Target, DUF3108 domain-containing protein from Acetobacteraceae: MPFSRPAPEGLSRRVLLAGPMALACPPAVALPAELRFRVLRQGSDIGTHRVIVAETATGLIARTEVDIAVKLLGVTVFRFTHRFEEAWAGDRLAAATSRLDRNGSVTEMRAAAAEGAILVQGSAGRFRLAAEAAPLSWWDNRRLDRPLFANDTGKPEALRWTRSALPGGATLWRASGDEESEATYAADGTWIGWKTKAEDGSTVVYERA
Starting binder, the first incumbent: SYPNFLAKLSSAKMKKVIRKNIKKVLAEERGEPDLEENVEVTDEEVDKIFERIKNMPLNEMTYDDFKAIVQELL

Co-folded model of the target and the binder:
Amino acid sequence: MPFSRPAPEGLSRRVLLAGPMALACPPAVALPAELRFRVLRQGSDIGTHRVIVAETATGLIARTEVDIAVKLLGVTVFRFTHRFEEAWAGDRLAAATSRLDRNGSVTEMRAAAAEGAILVQGSAGRFRLAAEAAPLSWWDNRRLDRPLFANDTGKPEALRWTRSALPGGATLWRASGDEESEATYAADGTWIGWKTKAEDGSTVVYERA
Amino acid sequence: SYPNFLAKLSSAKMKKVIRKNIKKVLAEERGEPDLEENVEVTDEEVDKIFERIKNMPLNEMTYDDFKAIVQELL
Repeated sequence: MPFSRPAPEGLSRRVLLAGPMALACPPAVALPAELRFRVLRQGSDIGTHRVIVAETATGLIARTEVDIAVKLLGVTVFRFTHRFEEAWAGDRLAAATSRLDRNGSVTEMRAAAAEGAILVQGSAGRFRLAAEAAPLSWWDNRRLDRPLFANDTGKPEALRWTRSALPGGATLWRASGDEESEATYAADGTWIGWKTKAEDGSTVVYERA
Repeated sequence: SYPNFLAKLSSAKMKKVIRKNIKKVLAEERGEPDLEENVEVTDEEVDKIFERIKNMPLNEMTYDDFKAIVQELL
């Protein structure tokens, strides 16, 4: 069921708002879509990855929230949070921000459309990318067939892609090169799974929550 | 990109937790559970346990699981 907008207190009173300061009925706002994954390390639940997508008048805003804790006998031995936001105007990135906290060490990245390009500044340096460039945030496979940059460091990604059909119209997208990961998407394009090997050799898998 | 968000568990922090719990296991085996700080544990013993467990599903490891590993290797 799509989100039902509750009737605002003012809707039945729109006839009363005749002056130039009167507001029209509030624009209908689509409900944000939410993707939620459990993050599994070596099969053990270590946290969550969420993506919240809200439509705007000119495009959308997608927010990614990652919360990871690895514990040994009750003591946190690794903590990772990532807060990422990307604003899209039509099919072009307008802006993105990243705040990543790994064991208390914070890094930030910003990207913005300017002068016919995407200007990226982050821990990997400063880059001027094609106007169609996108952050590699995985939630929408329609935004992957373009120049990509890492949504944490801002580093431009040199990737080779393999795409395979799966049952039920789903697809497997495998990246190699600067990333070694695979993602699965439902027939309607919904992101439904992700798998990678972390630098420490552990297997990390996303499972829909 | 997230391939590296687990790039490095804090080995120093893990080894600190490992050393403390090895001491606890050994103190219990000696019948002196309140005297774990008196137990000497070498870096080699800590490293041996660390190498065994670093790629295990750590969040689900119980104390009894850890104790069994200590008893097997030390």

Every structure, contact and outcome described here was computed by a structure prediction model; none was measured in a laboratory.

## Candidate 1: p.Leu58Glu + p.Glu60Asp

Both replacements, p.Leu58Glu + p.Glu60Asp, fell in the binder's loop after helix 2. In the incumbent, binder Leu58 rested against target Val70, and binder Glu60 touched target Ser44. Together the changes were expected to hurt binding badly, so the incumbent stayed. The new Glu58 formed a salt bridge with target Arg41 and touched target Leu72, while Asp60 kept only a light contact with Ser44. Perhaps a charge suited this largely greasy patch poorly, but the pair alone could not show which replacement mattered.

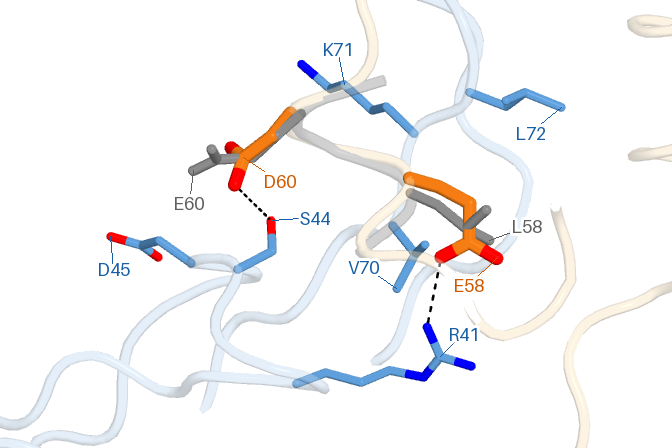
Binder p.Leu58Glu + p.Glu60Asp, with the old side chains in gray, the new ones in orange and target residues including Arg41, Val70 and Leu72 in blue. In every panel, a dashed line is a polar contact in that particular model; the text counts only contacts that most of the models share.

## Candidate 2: p.Tyr2Phe + p.Lys13Val

Here p.Tyr2Phe changed the binder's first loop and p.Lys13Val its helix 1. Tyr2 had touched target His49, Val66, His82, Asn151 and Trp194, with hydrogen bonds to His82 and Asn151. Lys13 had lain along target Val77. The pair was expected to bind about as well as the incumbent, which was kept. Phe2 lost both hydrogen bonds but met target Ile68, Trp194 and Val204; Val13 still touched Val77. New greasy contacts may have offset the lost polar ones.

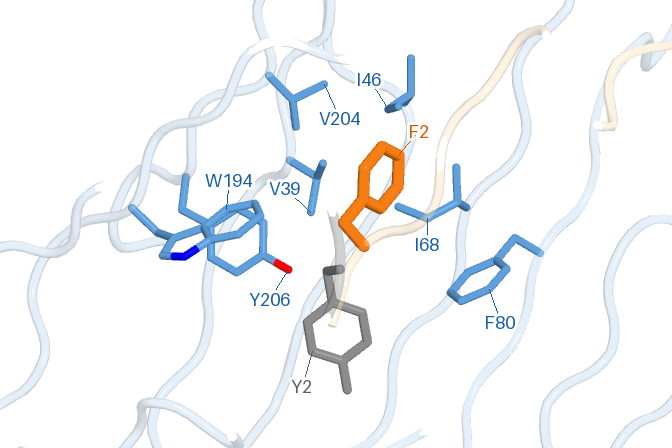
Binder p.Tyr2Phe beside target residues including Ile68, Phe80, Trp194 and Val204.

## Candidate 3: p.Tyr2Arg

The replacement p.Tyr2Arg put a positive charge in the first loop, in place of the tyrosine that touched target Trp194 and hydrogen-bonded to target His82 and Asn151. Little change in binding was expected, and the incumbent remained. Arg2 formed a salt bridge with target Glu179, but binder Pro3 lost its contact with that same residue, and binder Ala7 lost its contact with target Glu199. The attraction between opposite charges probably made up for the lost aromatic contacts.

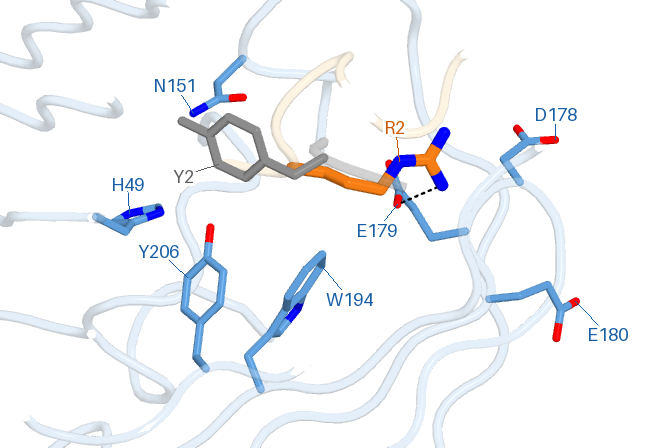
Binder p.Tyr2Arg, with target residues including Asn151, Glu179 and Trp194.

## Candidate 4: p.Ser1Gly

At the very start of the binder, p.Ser1Gly removed a small polar side chain. Ser1 had made a backbone hydrogen bond to target Asp152 and a side-chain one to target Glu179. The candidate was expected to match the incumbent, so nothing was carried forward. Gly1 instead made a backbone hydrogen bond to Glu179. Since glycine has no side chain to offer, the serine's hydroxyl group was probably not essential.

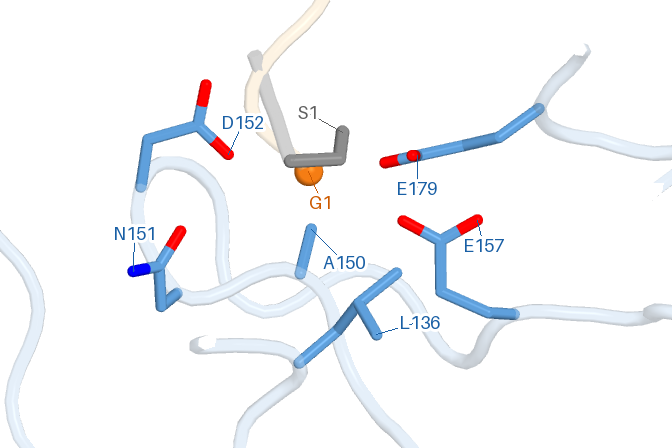
Binder p.Ser1Gly near target residues including Asp152 and Glu179.

## Candidate 5: p.Tyr2His

Loop position 2 was tried again with p.Tyr2His, replacing the tyrosine that reached target His82, Asn151 and Trp194. No clear difference in binding was expected, and the incumbent stood. His2 touched and hydrogen-bonded to target Glu179 instead, while binder Asn55 gained a hydrogen bond to the backbone of target Asp200. The new polar contacts may have balanced the loss of the tyrosine's wider set.

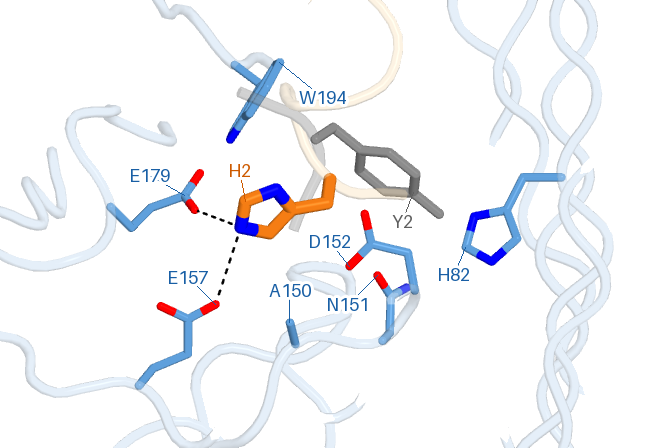
Binder p.Tyr2His, with target residues including His82, Asn151, Glu179 and Trp194.

## Candidate 6: p.Phe5His + p.Leu9Ile

This candidate joined p.Phe5His, in the first loop, with p.Leu9Ile, in helix 1. Phe5 had touched target Ile68 and Phe80; Leu9 had touched target Val70 and Phe78. The two together were expected to leave binding about the same, and the incumbent was retained. His5 moved to target Arg102 and hydrogen-bonded to target Glu199, while Ile9 met target Val70 and Val77. Binder Tyr2 lost contacts with target Asn151 and Trp194, but binder Asn4 gained a backbone hydrogen bond with Glu199. Gains and losses seem to have evened out, though neither replacement's share is known.

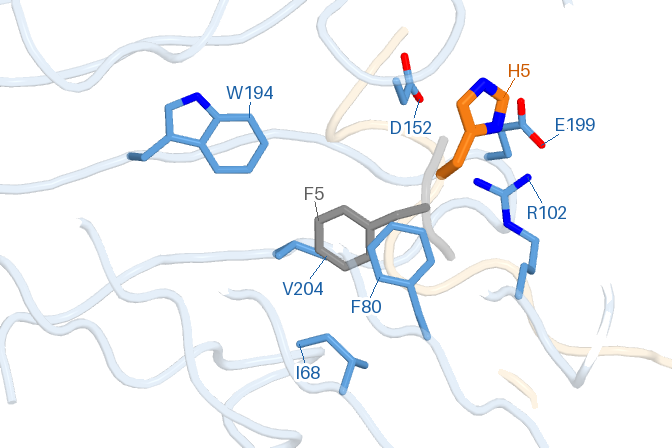
Binder p.Phe5His, with target residues including Ile68, Phe80, Arg102 and Glu199.

## Candidate 7: p.Ala7Val

The replacement p.Ala7Val enlarged a small side chain in the first loop, where Ala7 had touched target Glu199. It was expected to be neither a stronger nor a weaker binder, and alanine stayed in the incumbent. Val7 shared a backbone hydrogen bond with target Asp200 rather than touching Glu199. The extra greasy bulk apparently found no useful partner.

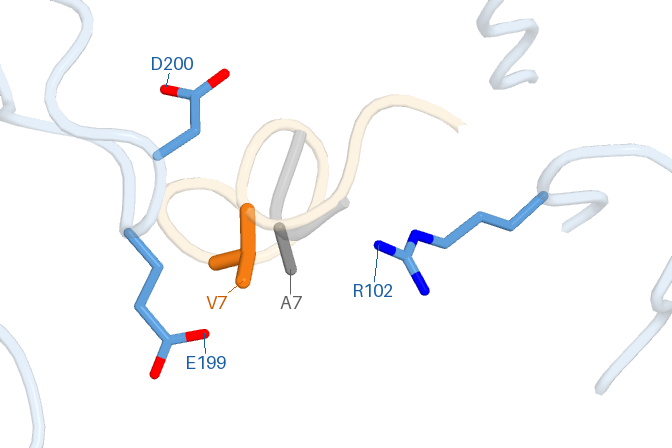
Binder p.Ala7Val beside target Arg102, Glu199 and Asp200.

## Candidate 8: p.Pro57Ile

In the loop after helix 2, p.Pro57Ile replaced a proline that touched target Gln42. This candidate was expected to be a weaker binder, and the incumbent kept its proline. Ile57 made only slight contact with target Gln42 and Ser44, and nearby binder Asn59 lost its hydrogen bond to the backbone of target Ala69. Isoleucine is more flexible than proline, which may have disturbed the loop.

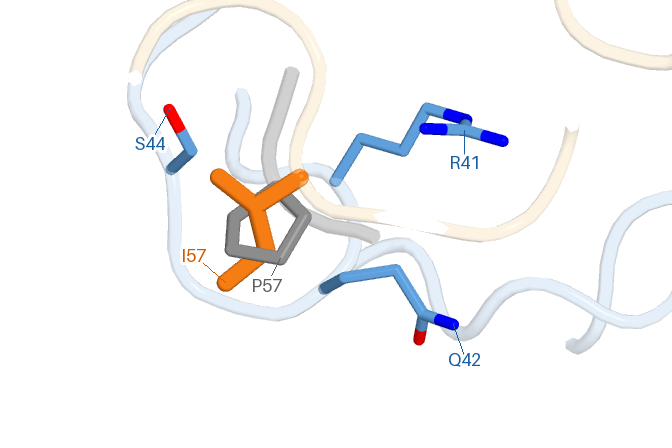
Binder p.Pro57Ile near target Arg41, Gln42 and Ser44.

## Candidate 9: p.Met61Ala

Also in that loop, p.Met61Ala shortened a side chain that had only grazed target Leu72 and Leu73. The replacement was expected to hurt binding greatly, so the incumbent was unchanged. Ala61 kept a faint contact with Leu73, and binder Pro3, in the distant first loop, lost its contact with target Glu179. These small differences do not explain so large a predicted loss.

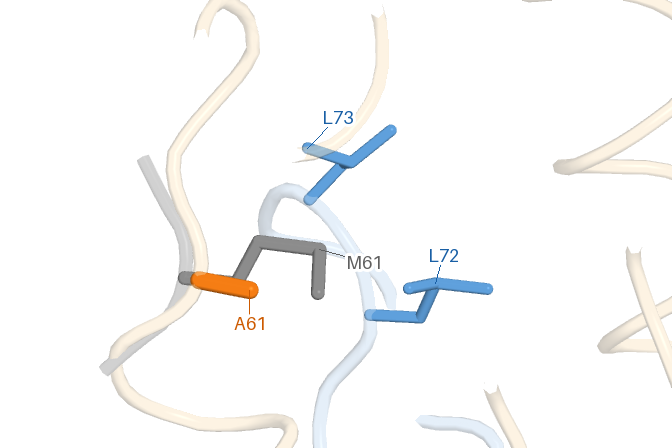
Binder p.Met61Ala beside target Leu72 and Leu73.

## Candidate 10: p.Leu58Asn

Position 58 was revisited with p.Leu58Asn, a polar side chain in place of the leucine resting on target Val70. It was expected to be a weaker binder, and leucine stayed. Asn58 touched target Leu72 instead of Val70. Contacts elsewhere were mixed: binder Leu6 gained target Ala198, while binder Ala7 lost target Glu199. The likely problem was a polar group at a greasy spot.

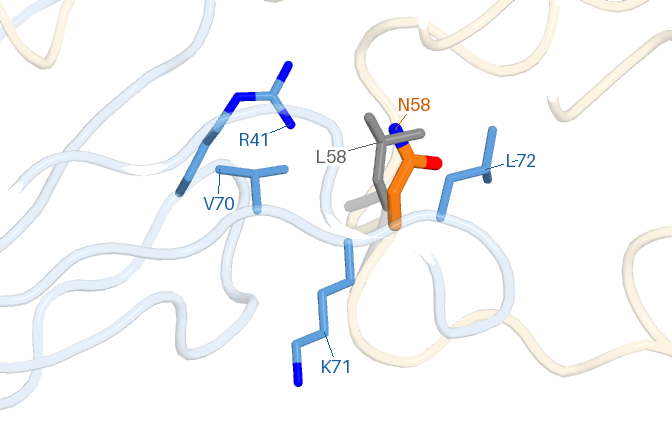
Binder p.Leu58Asn, with target Arg41, Val70, Lys71 and Leu72.

## Candidate 11: p.Leu58Glu

This candidate carried p.Leu58Glu alone, again replacing the leucine against target Val70. Binding was expected to suffer heavily, and the incumbent held. Glu58 stayed in contact with Val70 and formed a salt bridge with target Arg41, yet three backbone hydrogen bonds disappeared: those from binder Lys54 and Met56 to Arg41, and from binder Asn55 to target Gln42. The charge probably cost more than its salt bridge returned. Since this replacement alone was enough for a large predicted loss, the part played by p.Glu60Asp in the earlier pair remained unknown.

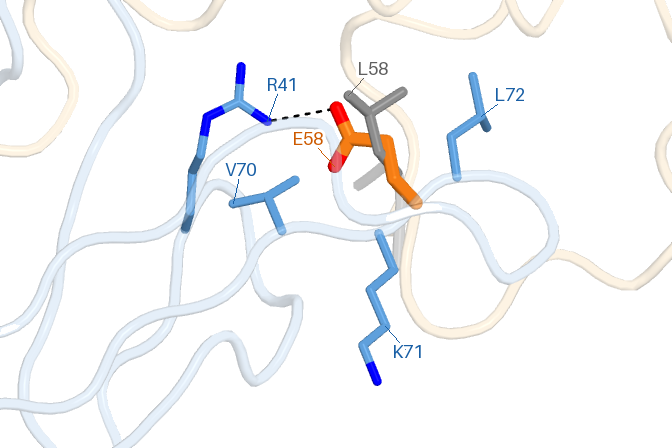
Binder p.Leu58Glu on its own, with target Arg41, Val70, Lys71 and Leu72.

## Candidate 12: p.Leu58Ile

With p.Leu58Ile, one greasy side chain took the place of another at the contact with target Val70. The candidate was expected to perform much like the incumbent, which was not replaced. Ile58 kept Val70 and added target Leu72. Similar size and greasiness likely explain why this change was tolerated.

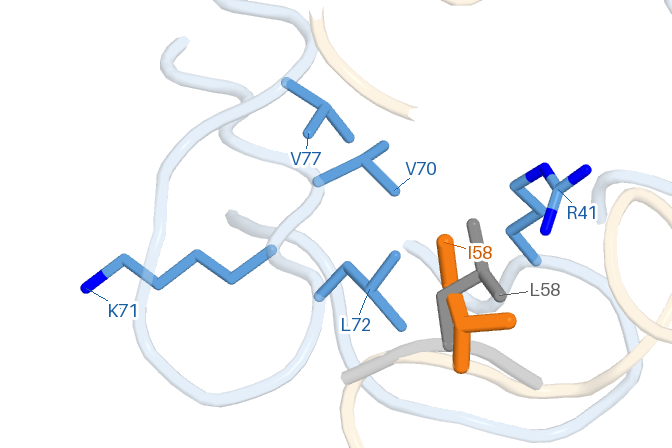
Binder p.Leu58Ile, with target residues including Val70, Leu72 and Val77.

## Candidate 13: p.Pro3Gln

In the first loop, p.Pro3Gln replaced a proline that touched target Glu179. Binding was expected to stay about level, and proline remained in the incumbent. Gln3 touched target Glu180 and hydrogen-bonded to its backbone. Next to it, binder Tyr2 gained target Phe80 but lost its hydrogen bond to target Asn151. One polar contact may simply have been traded for another.

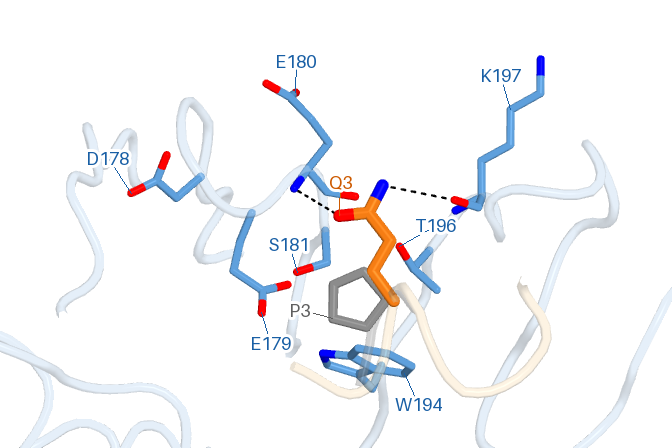
Binder p.Pro3Gln, with target residues including Glu179, Glu180 and Trp194.

## Candidate 14: p.Leu6Ile

Another first-loop replacement, p.Leu6Ile, altered a side chain that touched target Ile46, Phe78 and Val204. It was expected neither to help nor to hurt noticeably, so the incumbent stayed in place. Ile6 kept only Val204, and binder Pro3 lost its contact with target Glu179. The fewer contacts would not by themselves predict an even result, though the side chain's greasy character was preserved.

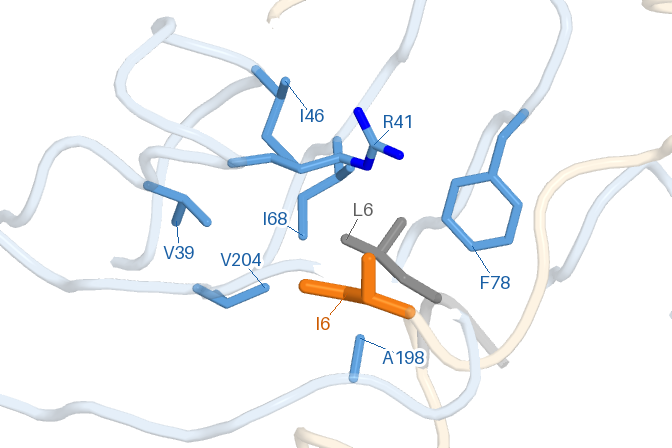
Binder p.Leu6Ile, with target residues including Ile46, Phe78 and Val204.

## Candidate 15: p.Lys13His + p.Pro57Ile

This pair set p.Lys13His in helix 1 beside p.Pro57Ile in the later loop. Lys13 had touched target Val77, and Pro57 target Gln42. The candidate was expected to be a far weaker binder, and neither replacement was kept. His13 only brushed Val77, Ile57 sat loosely near target Gln42 and Ser44, and binder Asn59 again lost its hydrogen bond to the backbone of target Ala69. The proline change had been expected to hurt by itself; whether histidine added to the damage was not isolated.

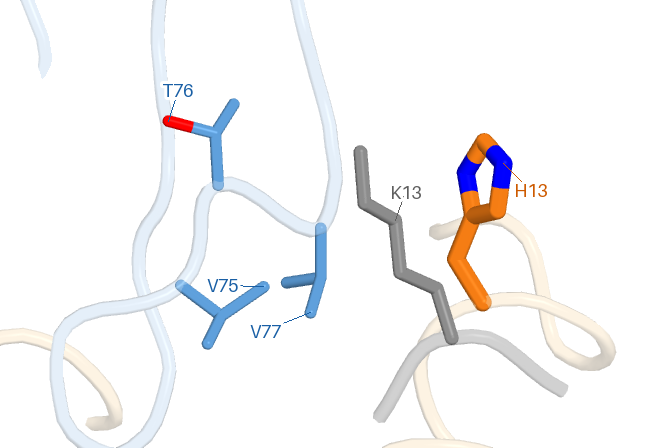
Binder p.Lys13His beside target Val75, Thr76 and Val77.

## Candidate 16: p.Ala7Asp

Position 7 in the first loop returned with p.Ala7Asp, a negative charge where alanine had touched target Glu199. It was expected to be a stronger binder and became the new incumbent, carrying Asp7 forward. Asp7 hydrogen-bonded to target Asn103, and the whole binder shifted on the target. Binder Tyr2 left target His49 and His82 and lost its hydrogen bond to Asn151, but gained contacts with target Ile68 and Ala198 and a backbone hydrogen bond with Glu199. The new polar partner probably helped, although the shift makes its share hard to separate.

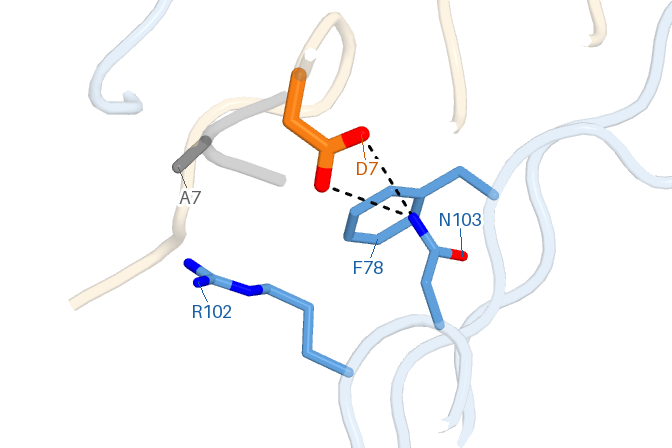
Binder p.Ala7Asp near target Phe78, Arg102 and Asn103, with the old binder laid onto the new pose.

## Candidate 17: p.Phe66Tyr

Built on the Asp7 incumbent, p.Phe66Tyr added a hydroxyl group in helix 3, where Phe66 touched target Leu73. Binding was expected to be essentially unchanged, and phenylalanine stayed. Tyr66 still touched Leu73, and binder Ser1 gained a backbone hydrogen bond to target Glu179. Both side chains are aromatic and of similar size, which fits the even result.

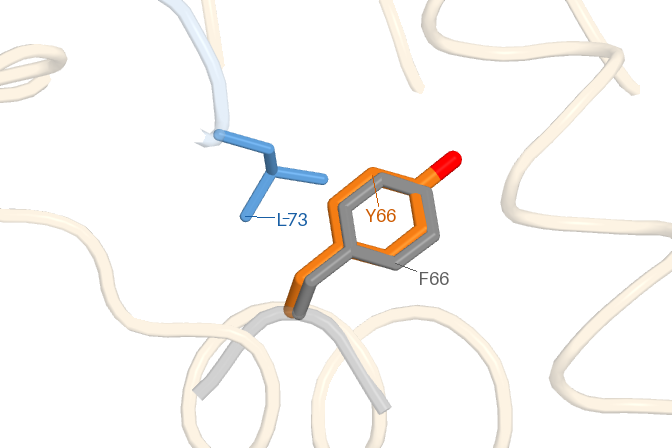
Binder p.Phe66Tyr beside target Leu73.

## Candidate 18: p.Tyr2Arg + p.Pro3Phe

Two neighbors in the first loop changed together: p.Tyr2Arg + p.Pro3Phe. In the shifted incumbent, Tyr2 touched a greasy group of target residues, among them Ile68, Phe80, Trp194, Ala198 and Val204, and hydrogen-bonded to target Tyr206. Pro3 touched target Phe78, Phe80 and Arg102. The pair was expected to help, and both replacements joined Asp7 in the incumbent. Phe3 took over the contacts with Ile68, Phe80, Trp194, Ala198 and Val204, while Arg2 formed a salt bridge with target Asp152 and a hydrogen bond to target His82. Plausibly, the pair kept an aromatic ring in the greasy pocket and added a favorable charge. Arginine alone had made little difference in the earlier pose, and Phe3 was never tried alone, so the credit stays shared.

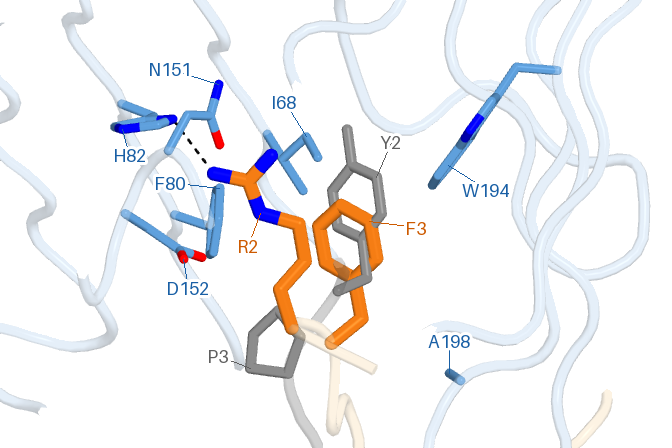
Binder p.Tyr2Arg + p.Pro3Phe, with target residues including Phe80, His82, Asp152, Trp194 and Ala198.

## The overall best

The best design carried p.Tyr2Arg + p.Pro3Phe + p.Ala7Asp and was expected to be a far stronger binder than the starting design.

Final binder: SRFNFLDKLSSAKMKKVIRKNIKKVLAEERGEPDLEENVEVTDEEVDKIFERIKNMPLNEMTYDDFKAIVQELL

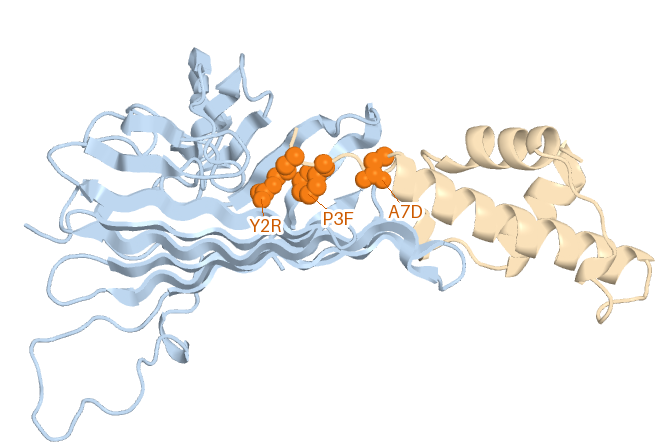
The whole final complex, with the target in pale blue, the binder in pale orange and the side chains that differ from the start as orange spheres.

## What this target wants from a binder

The predictions favored a first loop that combined greasy and charged contacts. An aromatic side chain at binder position 3 suited the target pocket of Ile68, Phe80, Trp194, Ala198 and Val204, with arginine at position 2 facing target Asp152; that lesson belongs to the pair. At position 7, aspartate near target Asn103 was favored, whereas valine brought no gain.

The loop after helix 2 was less forgiving. Position 58 favored leucine or isoleucine against target Val70; asparagine was expected to hurt, and glutamate to hurt more, despite its salt bridge with target Arg41. Proline was favored over isoleucine at position 57, and methionine over alanine at position 61, though the contacts left the latter unexplained.

Some positions appeared tolerant: glycine at 1, isoleucine at 6 and tyrosine at 66 changed little. Binder Asn59, whose side chain hydrogen-bonded to the backbone of target Asp45, Ala69 and Lys71 in the final model, was never varied, so its importance is only suggested. Overall, the predictions favored matching greasy side chains to greasy patches, placing charges beside suitable partners, and not expecting one new salt bridge to repay a disturbed loop.